Target, a nickel/cobalt transporter regulator from Rhodospirillales: MLRFMGHAVLAAALLLAPASASATESFVDGLEDVPLMVGLDPLPDRSVVFDKPNGRIVESYAAGAVRRAEVVRFYDTTMPQLGWTGRSPAYRREGEVLRIGFEGRDGDLVVRFSLSPR

Starting design, an 83-residue minibinder: MTLDELVELFDREARRQLPQATPKDYEIFRDIVTAFAAVIASLPDLDAALRFFIPLFARIVEYRARRRARKAAAGIPLTENDL

Computed backbone of the complex, before any changes:
Amino acid sequence: MLRFMGHAVLAAALLLAPASASATESFVDGLEDVPLMVGLDPLPDRSVVFDKPNGRIVESYAAGAVRRAEVVRFYDTTMPQLGWTGRSPAYRREGEVLRIGFEGRDGDLVVRFSLSPR
Amino acid sequence: MTLDELVELFDREARRQLPQATPKDYEIFRDIVTAFAAVIASLPDLDAALRFFIPLFARIVEYRARRRARKAAAGIPLTENDL
Repeated sequence: MLRFMGHAVLAAALLLAPASASATESFVDGLEDVPLMVGLDPLPDRSVVFDKPNGRIVESYAAGAVRRAEVVRFYDTTMPQLGWTGRSPAYRREGEVLRIGFEGRDGDLVVRFSLSPR
Repeated sequence: MTLDELVELFDREARRQLPQATPKDYEIFRDIVTAFAAVIASLPDLDAALRFFIPLFARIVEYRARRRARKAAAGIPLTENDL
């Protein structure tokens, strides 16, 4: 429906209707292949990406009123379906290791996503 | 809304959005929705939940399809979990 751009070409191209922000919030900052659990909000001010000749290093944070067990369960359930092996706190795929760490307490949690080679 | 009704709603939407997914893909999605039903019920509305879980499902379907293609190209037999 809204893609009938040929009709109201300019208005349809504004991208205001597309859920661009929603798509951005669906994945961990810097990690397009790691979903961000619902209930977590990115902390971009704490997130960094380093590119190295042998691979990338990503450190990203997100926070929410969630429990540690819920986060562990979410990633242990979904990551295998996205090609990762292992279990919390470390998942592996194609020469990369993702580690998931925690700061704070249940109900006021900060989750750290650390990706590195090997 | 009951757990069964929630799972059926999400399953129906998954089938509408991704009709080419395999039976195992849909089973995986139902398991995910079941596992997170309490979280889904805590969201402000079901549209918000669908906007999160349907794109997640699409990524799973895409990854699994690519895995089947890679195994076929390498001559590696598919397992039940691949289908």

The site on the target combined a helical stretch, including Phe74, Thr77, Gln81 and Leu82, with largely hydrophobic loop residues, including Phe27 and Pro35 to Val38. The binder met it mainly through helices 2 and 3. Each variant was built on and compared with the best design at that stage, termed the template. All structures and binding changes were predicted computationally, and none was confirmed by measurement.

## Variant 1: F52L

Binder Phe52, in helix 3, lay against target Leu36, Met37, Val38 and Phe74. Following F52L, the binder was predicted to bind far more weakly. No reliable complex emerged, suggesting that leucine could not replace the broad aromatic ring on this hydrophobic patch.

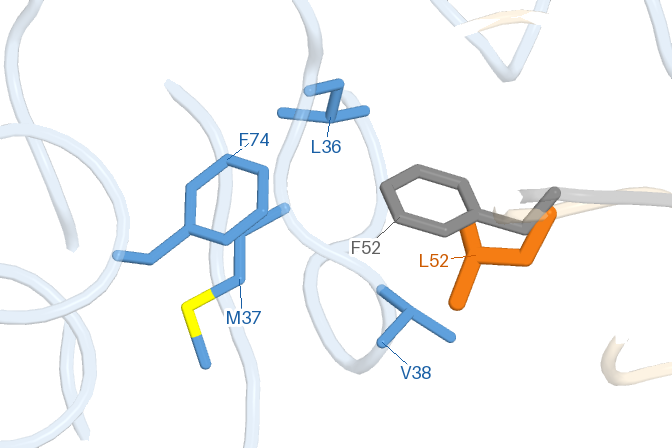
F52L overlaid on the template pose, with the old side chain gray, the new one orange, and target Leu36, Met37, Val38 and Phe74 blue. Dashes in these pictures mark polar contacts in a single prediction; the text counts only contacts that most of the models share.

## Variant 2: V39Y

Binder Val39, in helix 2, only grazed target Val38. V39Y was expected to leave binding about unchanged and was not retained. In a shifted pose, tyrosine contacted target Met37 and Val38 and hydrogen-bonded to the latter's backbone, while the binder's Ala35 backbone bonded to target Arg73. These added contacts brought no evident benefit.

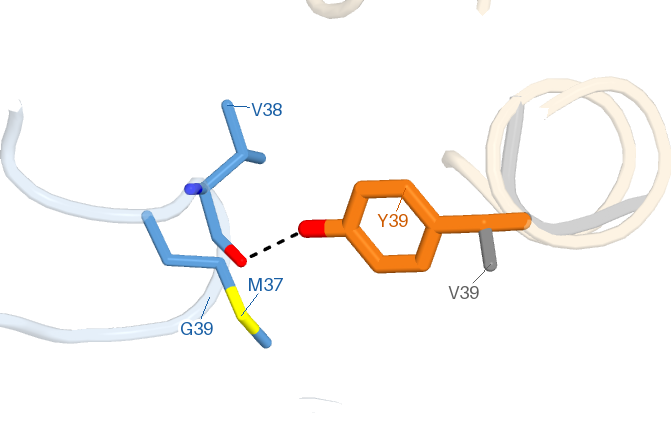
V39Y in the new pose, beside target Met37, Val38 and Gly39.

## Variant 3: I28H and L43M

Binder Ile28, in helix 2, rested on target Gln81, and binder Leu43, in a loop, on target Val38. Taken together, the mutations appeared to disfavor predicted binding. The binder could not be placed confidently, and either substitution may have disturbed the packing.

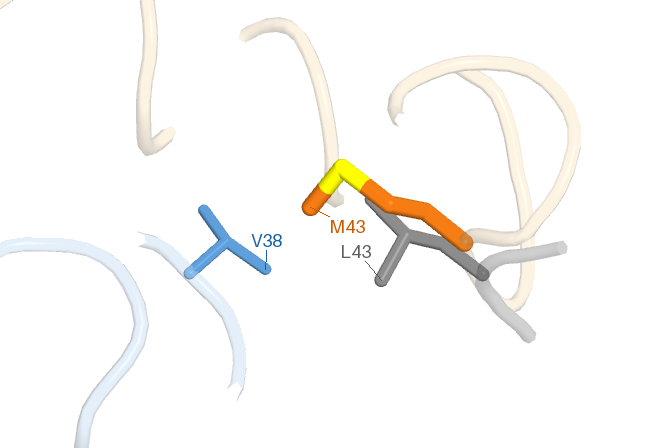
L43M beside target Val38.

## Variant 4: Y63L

Binder Tyr63, in helix 3, covered target Gln81, Leu82 and Gly83. Y63L lowered the computed affinity. The binding geometry became uncertain, so no new contacts were available to explain the loss.

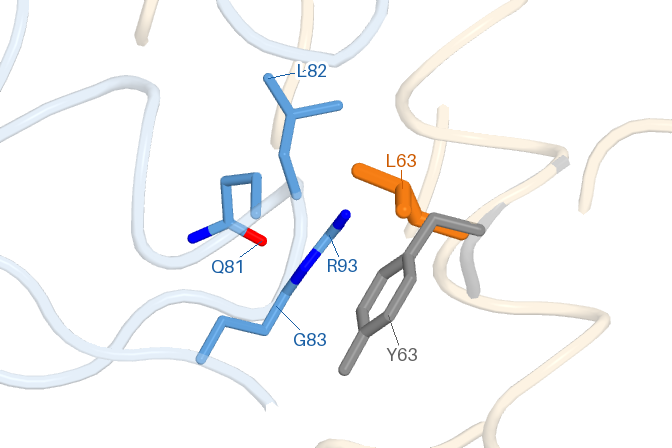
Y63L overlaid on the template pose, near target Gln81, Leu82 and Gly83.

## Variant 5: I28F and R59K

Binder Ile28 contacted target Gln81, while binder Arg59, in helix 3, lay against target Phe27 and hydrogen-bonded to the backbone of target Glu32. With both mutations in place, predicted binding fell. No dependable pose was obtained, and this variant alone could not separate their effects.

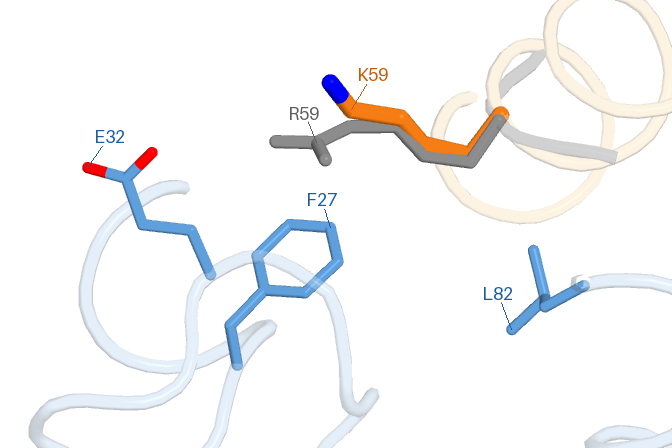
R59K overlaid on the template pose, near target Phe27, Glu32 and Leu82.

## Variant 6: R59K

Binder Arg59, which touched target Phe27 and Glu32, was next replaced alone. Carrying R59K, the binder was predicted to bind better than the template, and took its place. Lysine kept the Phe27 contact and formed a salt bridge with target Asp33, a plausible source of the gain. This implicated I28F in the preceding loss, perhaps through excess bulk.

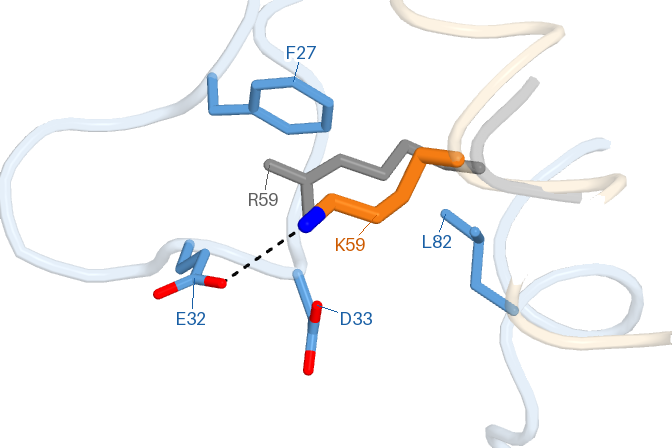
R59K with target Phe27, Glu32, Asp33 and Leu82.

## Variant 7: Q17H and K59R

Binder Gln17, in helix 1, had no persistent target contact, whereas Lys59 engaged target Phe27 and Asp33. Following both mutations, modelled binding was weaker. The pose shifted, His17 made no lasting contact, and Arg59 touched Phe27 without the salt bridge. This fitted a preference for lysine, although Q17H may have contributed.

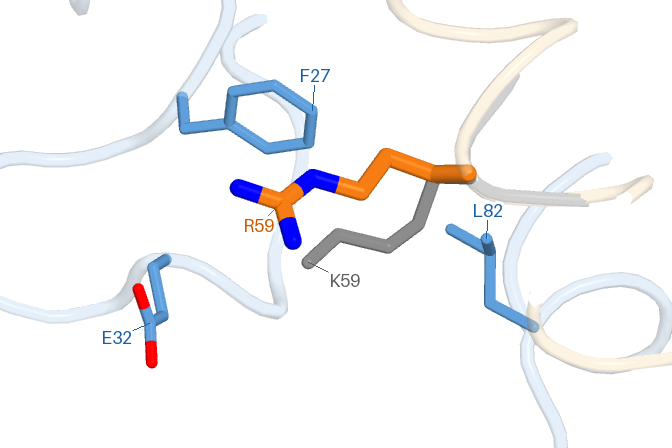
K59R in the new pose, near target Phe27, Glu32 and Leu82.

## Variant 8: Q17Y and Y63R

Binder Gln17 lay outside the interface, and Tyr63 against target Gln81 to Gly83. The pair of mutations was expected to weaken binding greatly. No well-defined complex resulted. Placing a charge beside target Leu82 seemed the likelier cause, but neither mutation was isolated.

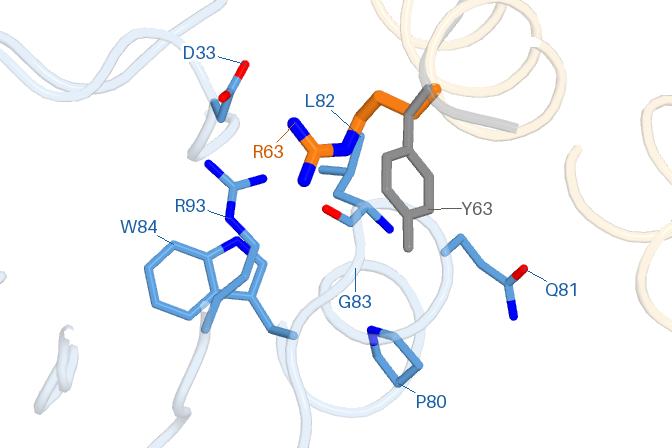
Y63R overlaid on the template pose, near target residues including Gln81, Leu82, Gly83 and Arg93.

## Variant 9: R16I

Binder Arg16, in helix 1, made no sustained contact with the target. On its own, R16I appeared to disfavor predicted binding. Isoleucine made none either, so the contacts did not explain the result.

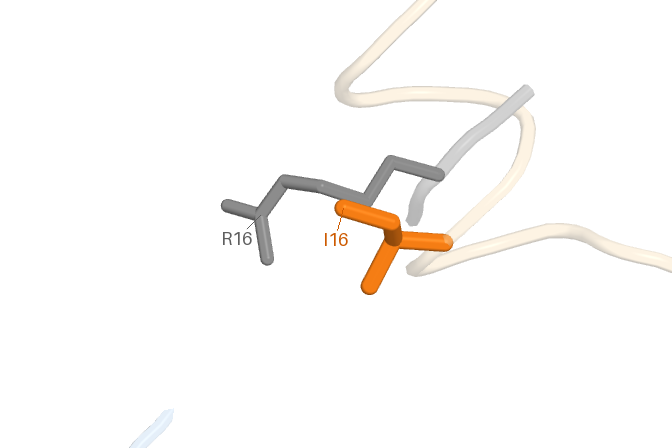
R16I in the new pose, with no target residue close enough to draw.

## Variant 10: I60F

Binder Ile60, in helix 3, sat against target Gln81 and Leu82. I60F sharply lowered the computed affinity. The binder's placement became unreliable, possibly because the larger, rigid ring crowded a space suited to isoleucine.

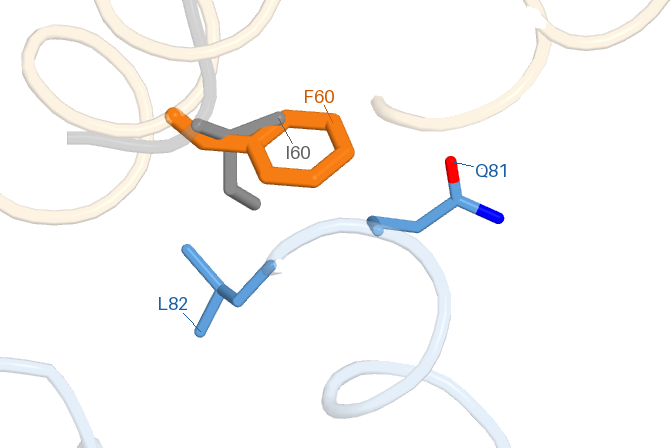
I60F overlaid on the template pose, beside target Gln81 and Leu82.

## Variant 11: F36N

In the template, binder Phe36 of helix 2 rested on target Phe74. With F36N in place, predicted binding rose markedly, and this variant became the template. Asparagine still touched Phe74 and added a hydrogen bond to target Thr77. The pose shifted, bringing binder Ala35 onto target Thr77 and binder Val39 onto target Met37 and Glu70, although binder Lys59 lost its salt bridge. The smaller polar side chain probably let helix 2 sit more snugly.

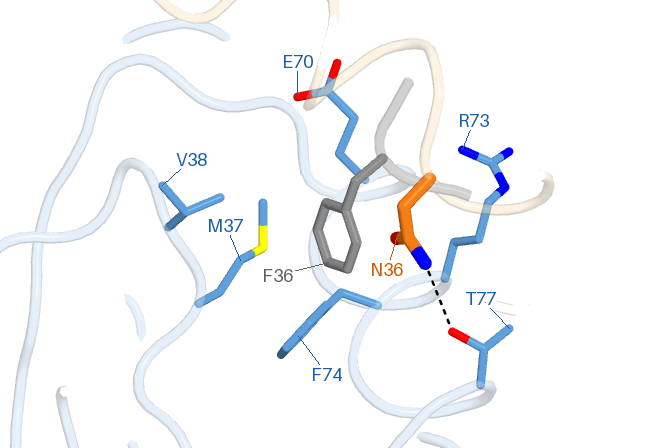
F36N among target Met37, Val38, Glu70, Arg73, Phe74 and Thr77.

## Variant 12: Y63M

Binder Tyr63 still spanned target Gln81 to Gly83. Carrying Y63M, the binder was predicted to bind worse than the template. Methionine reached only target Leu82, binder Lys59 moved from target Phe27 to Leu82, and binder Ile32 met target Thr77. Methionine's flexibility may have made it a poor substitute for the ring.

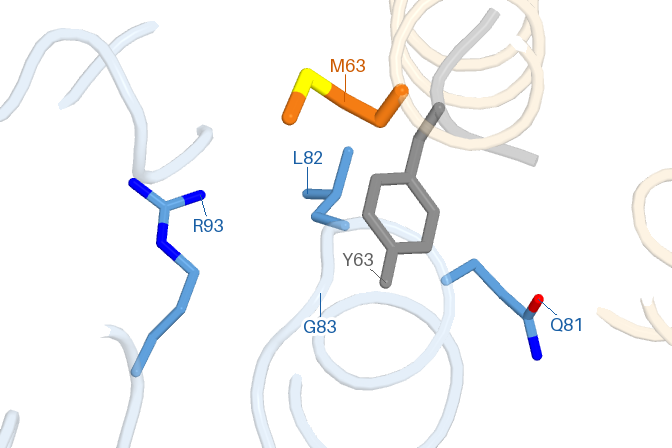
Y63M with target Gln81, Leu82, Gly83 and Arg93.

## Variant 13: Y63T

The same binder tyrosine, lying across target Gln81 to Gly83, was changed to threonine. Following Y63T, modelled binding was about as strong as before, and the template was kept. Threonine touched only target Leu82. In a shifted pose, binder Lys59 again traded target Phe27 for Leu82, and binder Ala35 left target Thr77. Because methionine had shed similar contacts, their loss alone could not explain the differing outcomes.

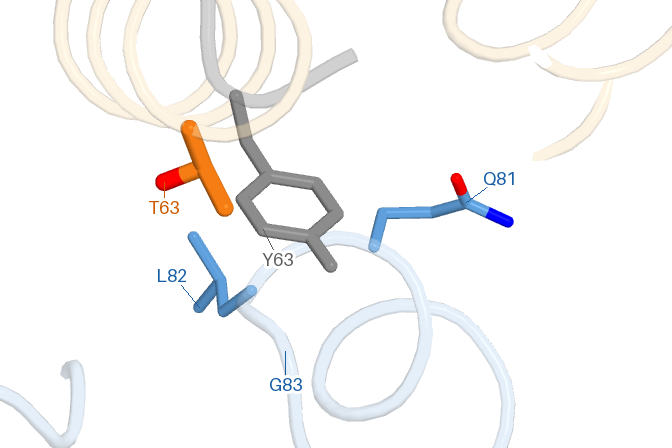
Y63T with target Gln81, Leu82 and Gly83.

## Variant 14: V39Y and F53Y

Binder Val39 now contacted target Met37 and Glu70, while binder Phe53, in helix 3, merely brushed target Val38 and Phe74. The two mutations were expected to strengthen binding, and both entered the template. Tyr39 added contacts with target Val38 and Val66 and a hydrogen bond to the Val38 backbone, and Tyr53 settled against Phe74. The pose shifted, and binder Asn36 gained a hydrogen bond to the Phe74 backbone. Since V39Y had been neutral earlier, the gain could reflect F53Y, the altered setting after F36N, or both.

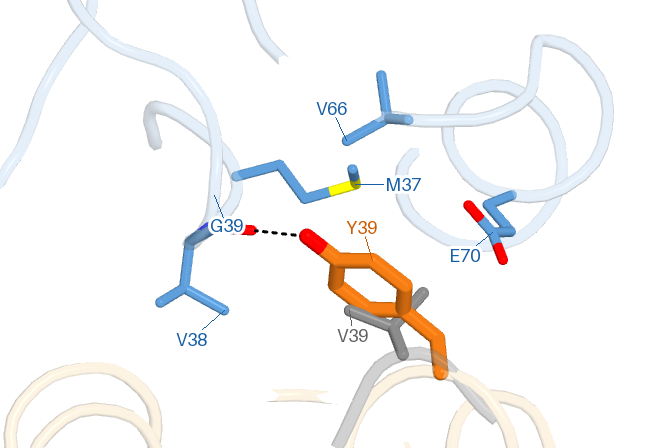
V39Y among target Met37, Val38, Gly39, Val66 and Glu70.

## Variant 15: I32R

Binder Ile32, in helix 2, leaned on target Thr78. Taken alone, I32R appeared to disfavor predicted binding strongly. No trustworthy arrangement was found, perhaps because a long, charged side chain was hard to accommodate against the target helix.

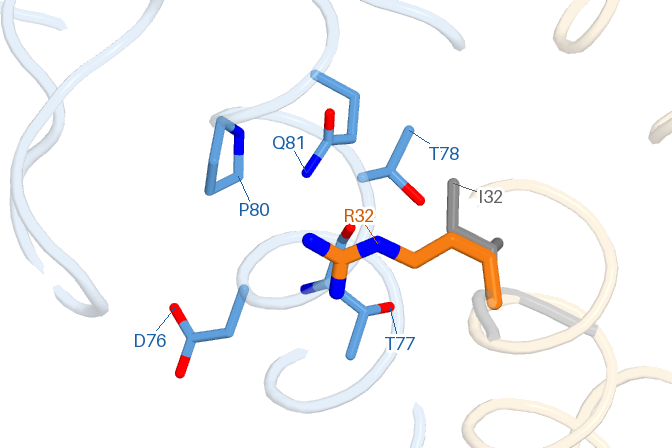
I32R overlaid on the template pose, near target residues including Thr77, Thr78 and Gln81.

## Variant 16: N36W

Binder Asn36 touched target Phe74 and hydrogen-bonded to its backbone and to target Thr77. N36W greatly lowered the computed affinity. Tryptophan contacted target Glu70, Arg73 and Phe74 without those bonds, while binder Tyr39 and Tyr53 lost target Val66 and Phe74, respectively. As with phenylalanine, a bulky ring here probably hindered the fit of neighboring residues.

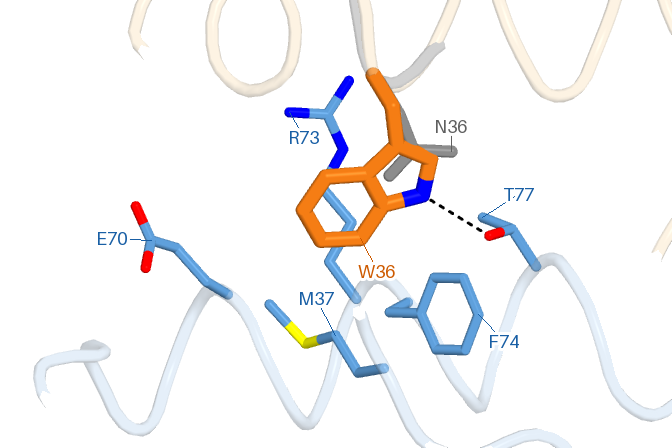
N36W in the new pose, among target Met37, Glu70, Arg73, Phe74 and Thr77.

## Variant 17: Y63N

Binder Tyr63 again bridged target Gln81, Leu82 and Gly83. With Y63N in place, predicted binding fell. Asparagine touched Leu82 and hydrogen-bonded to the Gln81 backbone. That bond may not have repaid the cost of removing water from a polar amide.

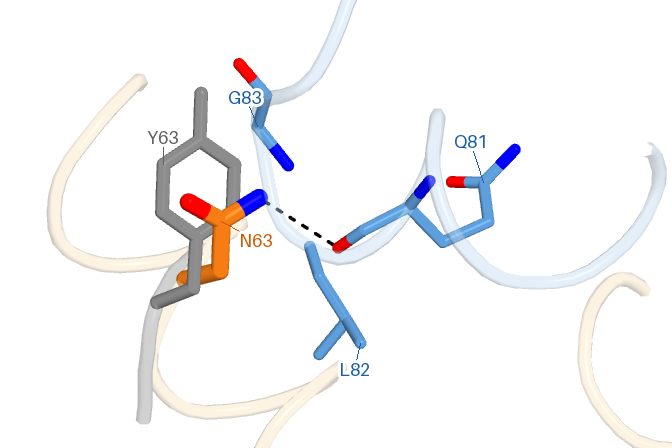
Y63N with target Gln81, Leu82 and Gly83.

## Variant 18: Y39F

Binder Tyr39 contacted target Met37, Val38, Val66 and Glu70 and hydrogen-bonded to the Val38 backbone. Carrying Y39F, the binder was predicted to bind much like the template, which was retained. Phenylalanine preserved the packing without the bond, implying that the hydroxyl contributed little.

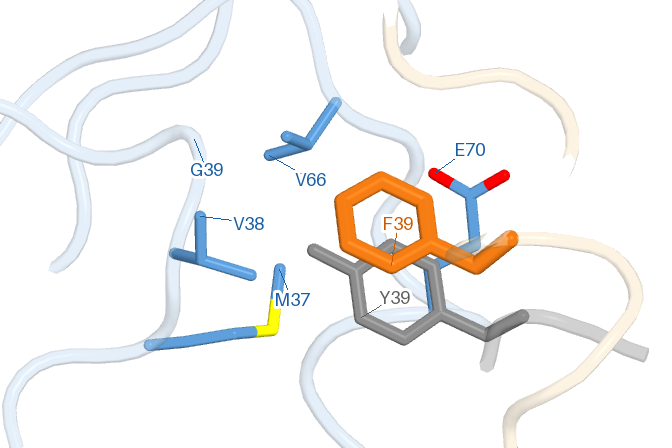
Y39F among target Met37, Val38, Gly39, Val66 and Glu70.

## Variant 19: Y39G

Binder Tyr39, set against target Met37, Val38, Val66 and Glu70, was changed to glycine. Following Y39G, modelled binding was weaker. Only a marginal contact with Glu70 remained. Lost packing was the likely cause, although glycine may also have loosened helix 2.

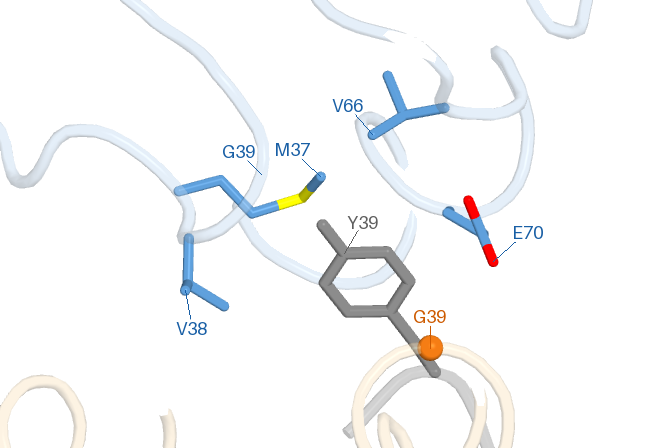
Y39G among target Met37, Val38, Gly39, Val66 and Glu70.

## Final design and target preferences

The best design was variant 14, which carried F36N, V39Y, F53Y and R59K and was predicted to bind far better than the starting design.

Final sequence: MTLDELVELFDREARRQLPQATPKDYEIFRDIVTANAAYIASLPDLDAALRFYIPLFAKIVEYRARRRARKAAAGIPLTENDL

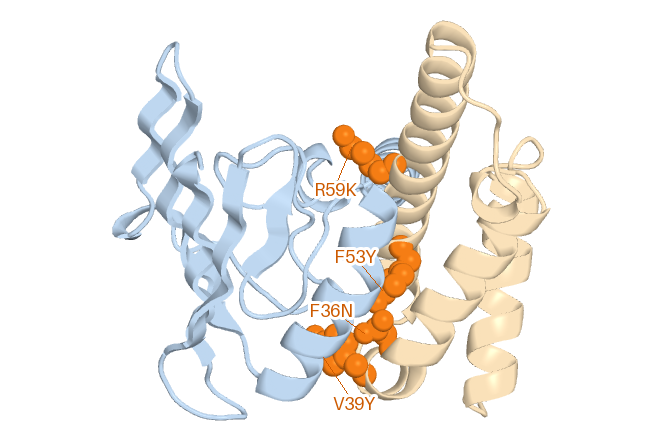
The final complex, with the target pale blue, the binder pale orange and side chains differing from the start shown as orange spheres.

The predictions favored a hydrophobic center on binder helix 3, with aromatic Phe52 covering target Pro35 to Val38 and Phe74, and aliphatic Ile60 meeting target Gln81 and Leu82. Binder Tyr53 and Leu56 also touched Phe74, though their separate contributions were untested. Lysine was preferred to arginine at binder position 59, beside target Phe27, even though its salt bridge did not persist. At position 63, only threonine matched tyrosine among the replacements tried.

On binder helix 2, the predictions favored small, polar Asn36, hydrogen-bonded to target Thr77 and the Phe74 backbone. They also favored keeping Ile28 and Ile32, with either tyrosine or phenylalanine at position 39 against target Met37 and Val38. They argued against large rings at binder positions 36 and 60, and probably 28, as well as arginine at 32, glycine at 39, leucine at 52 and, outside the interface, isoleucine at 16.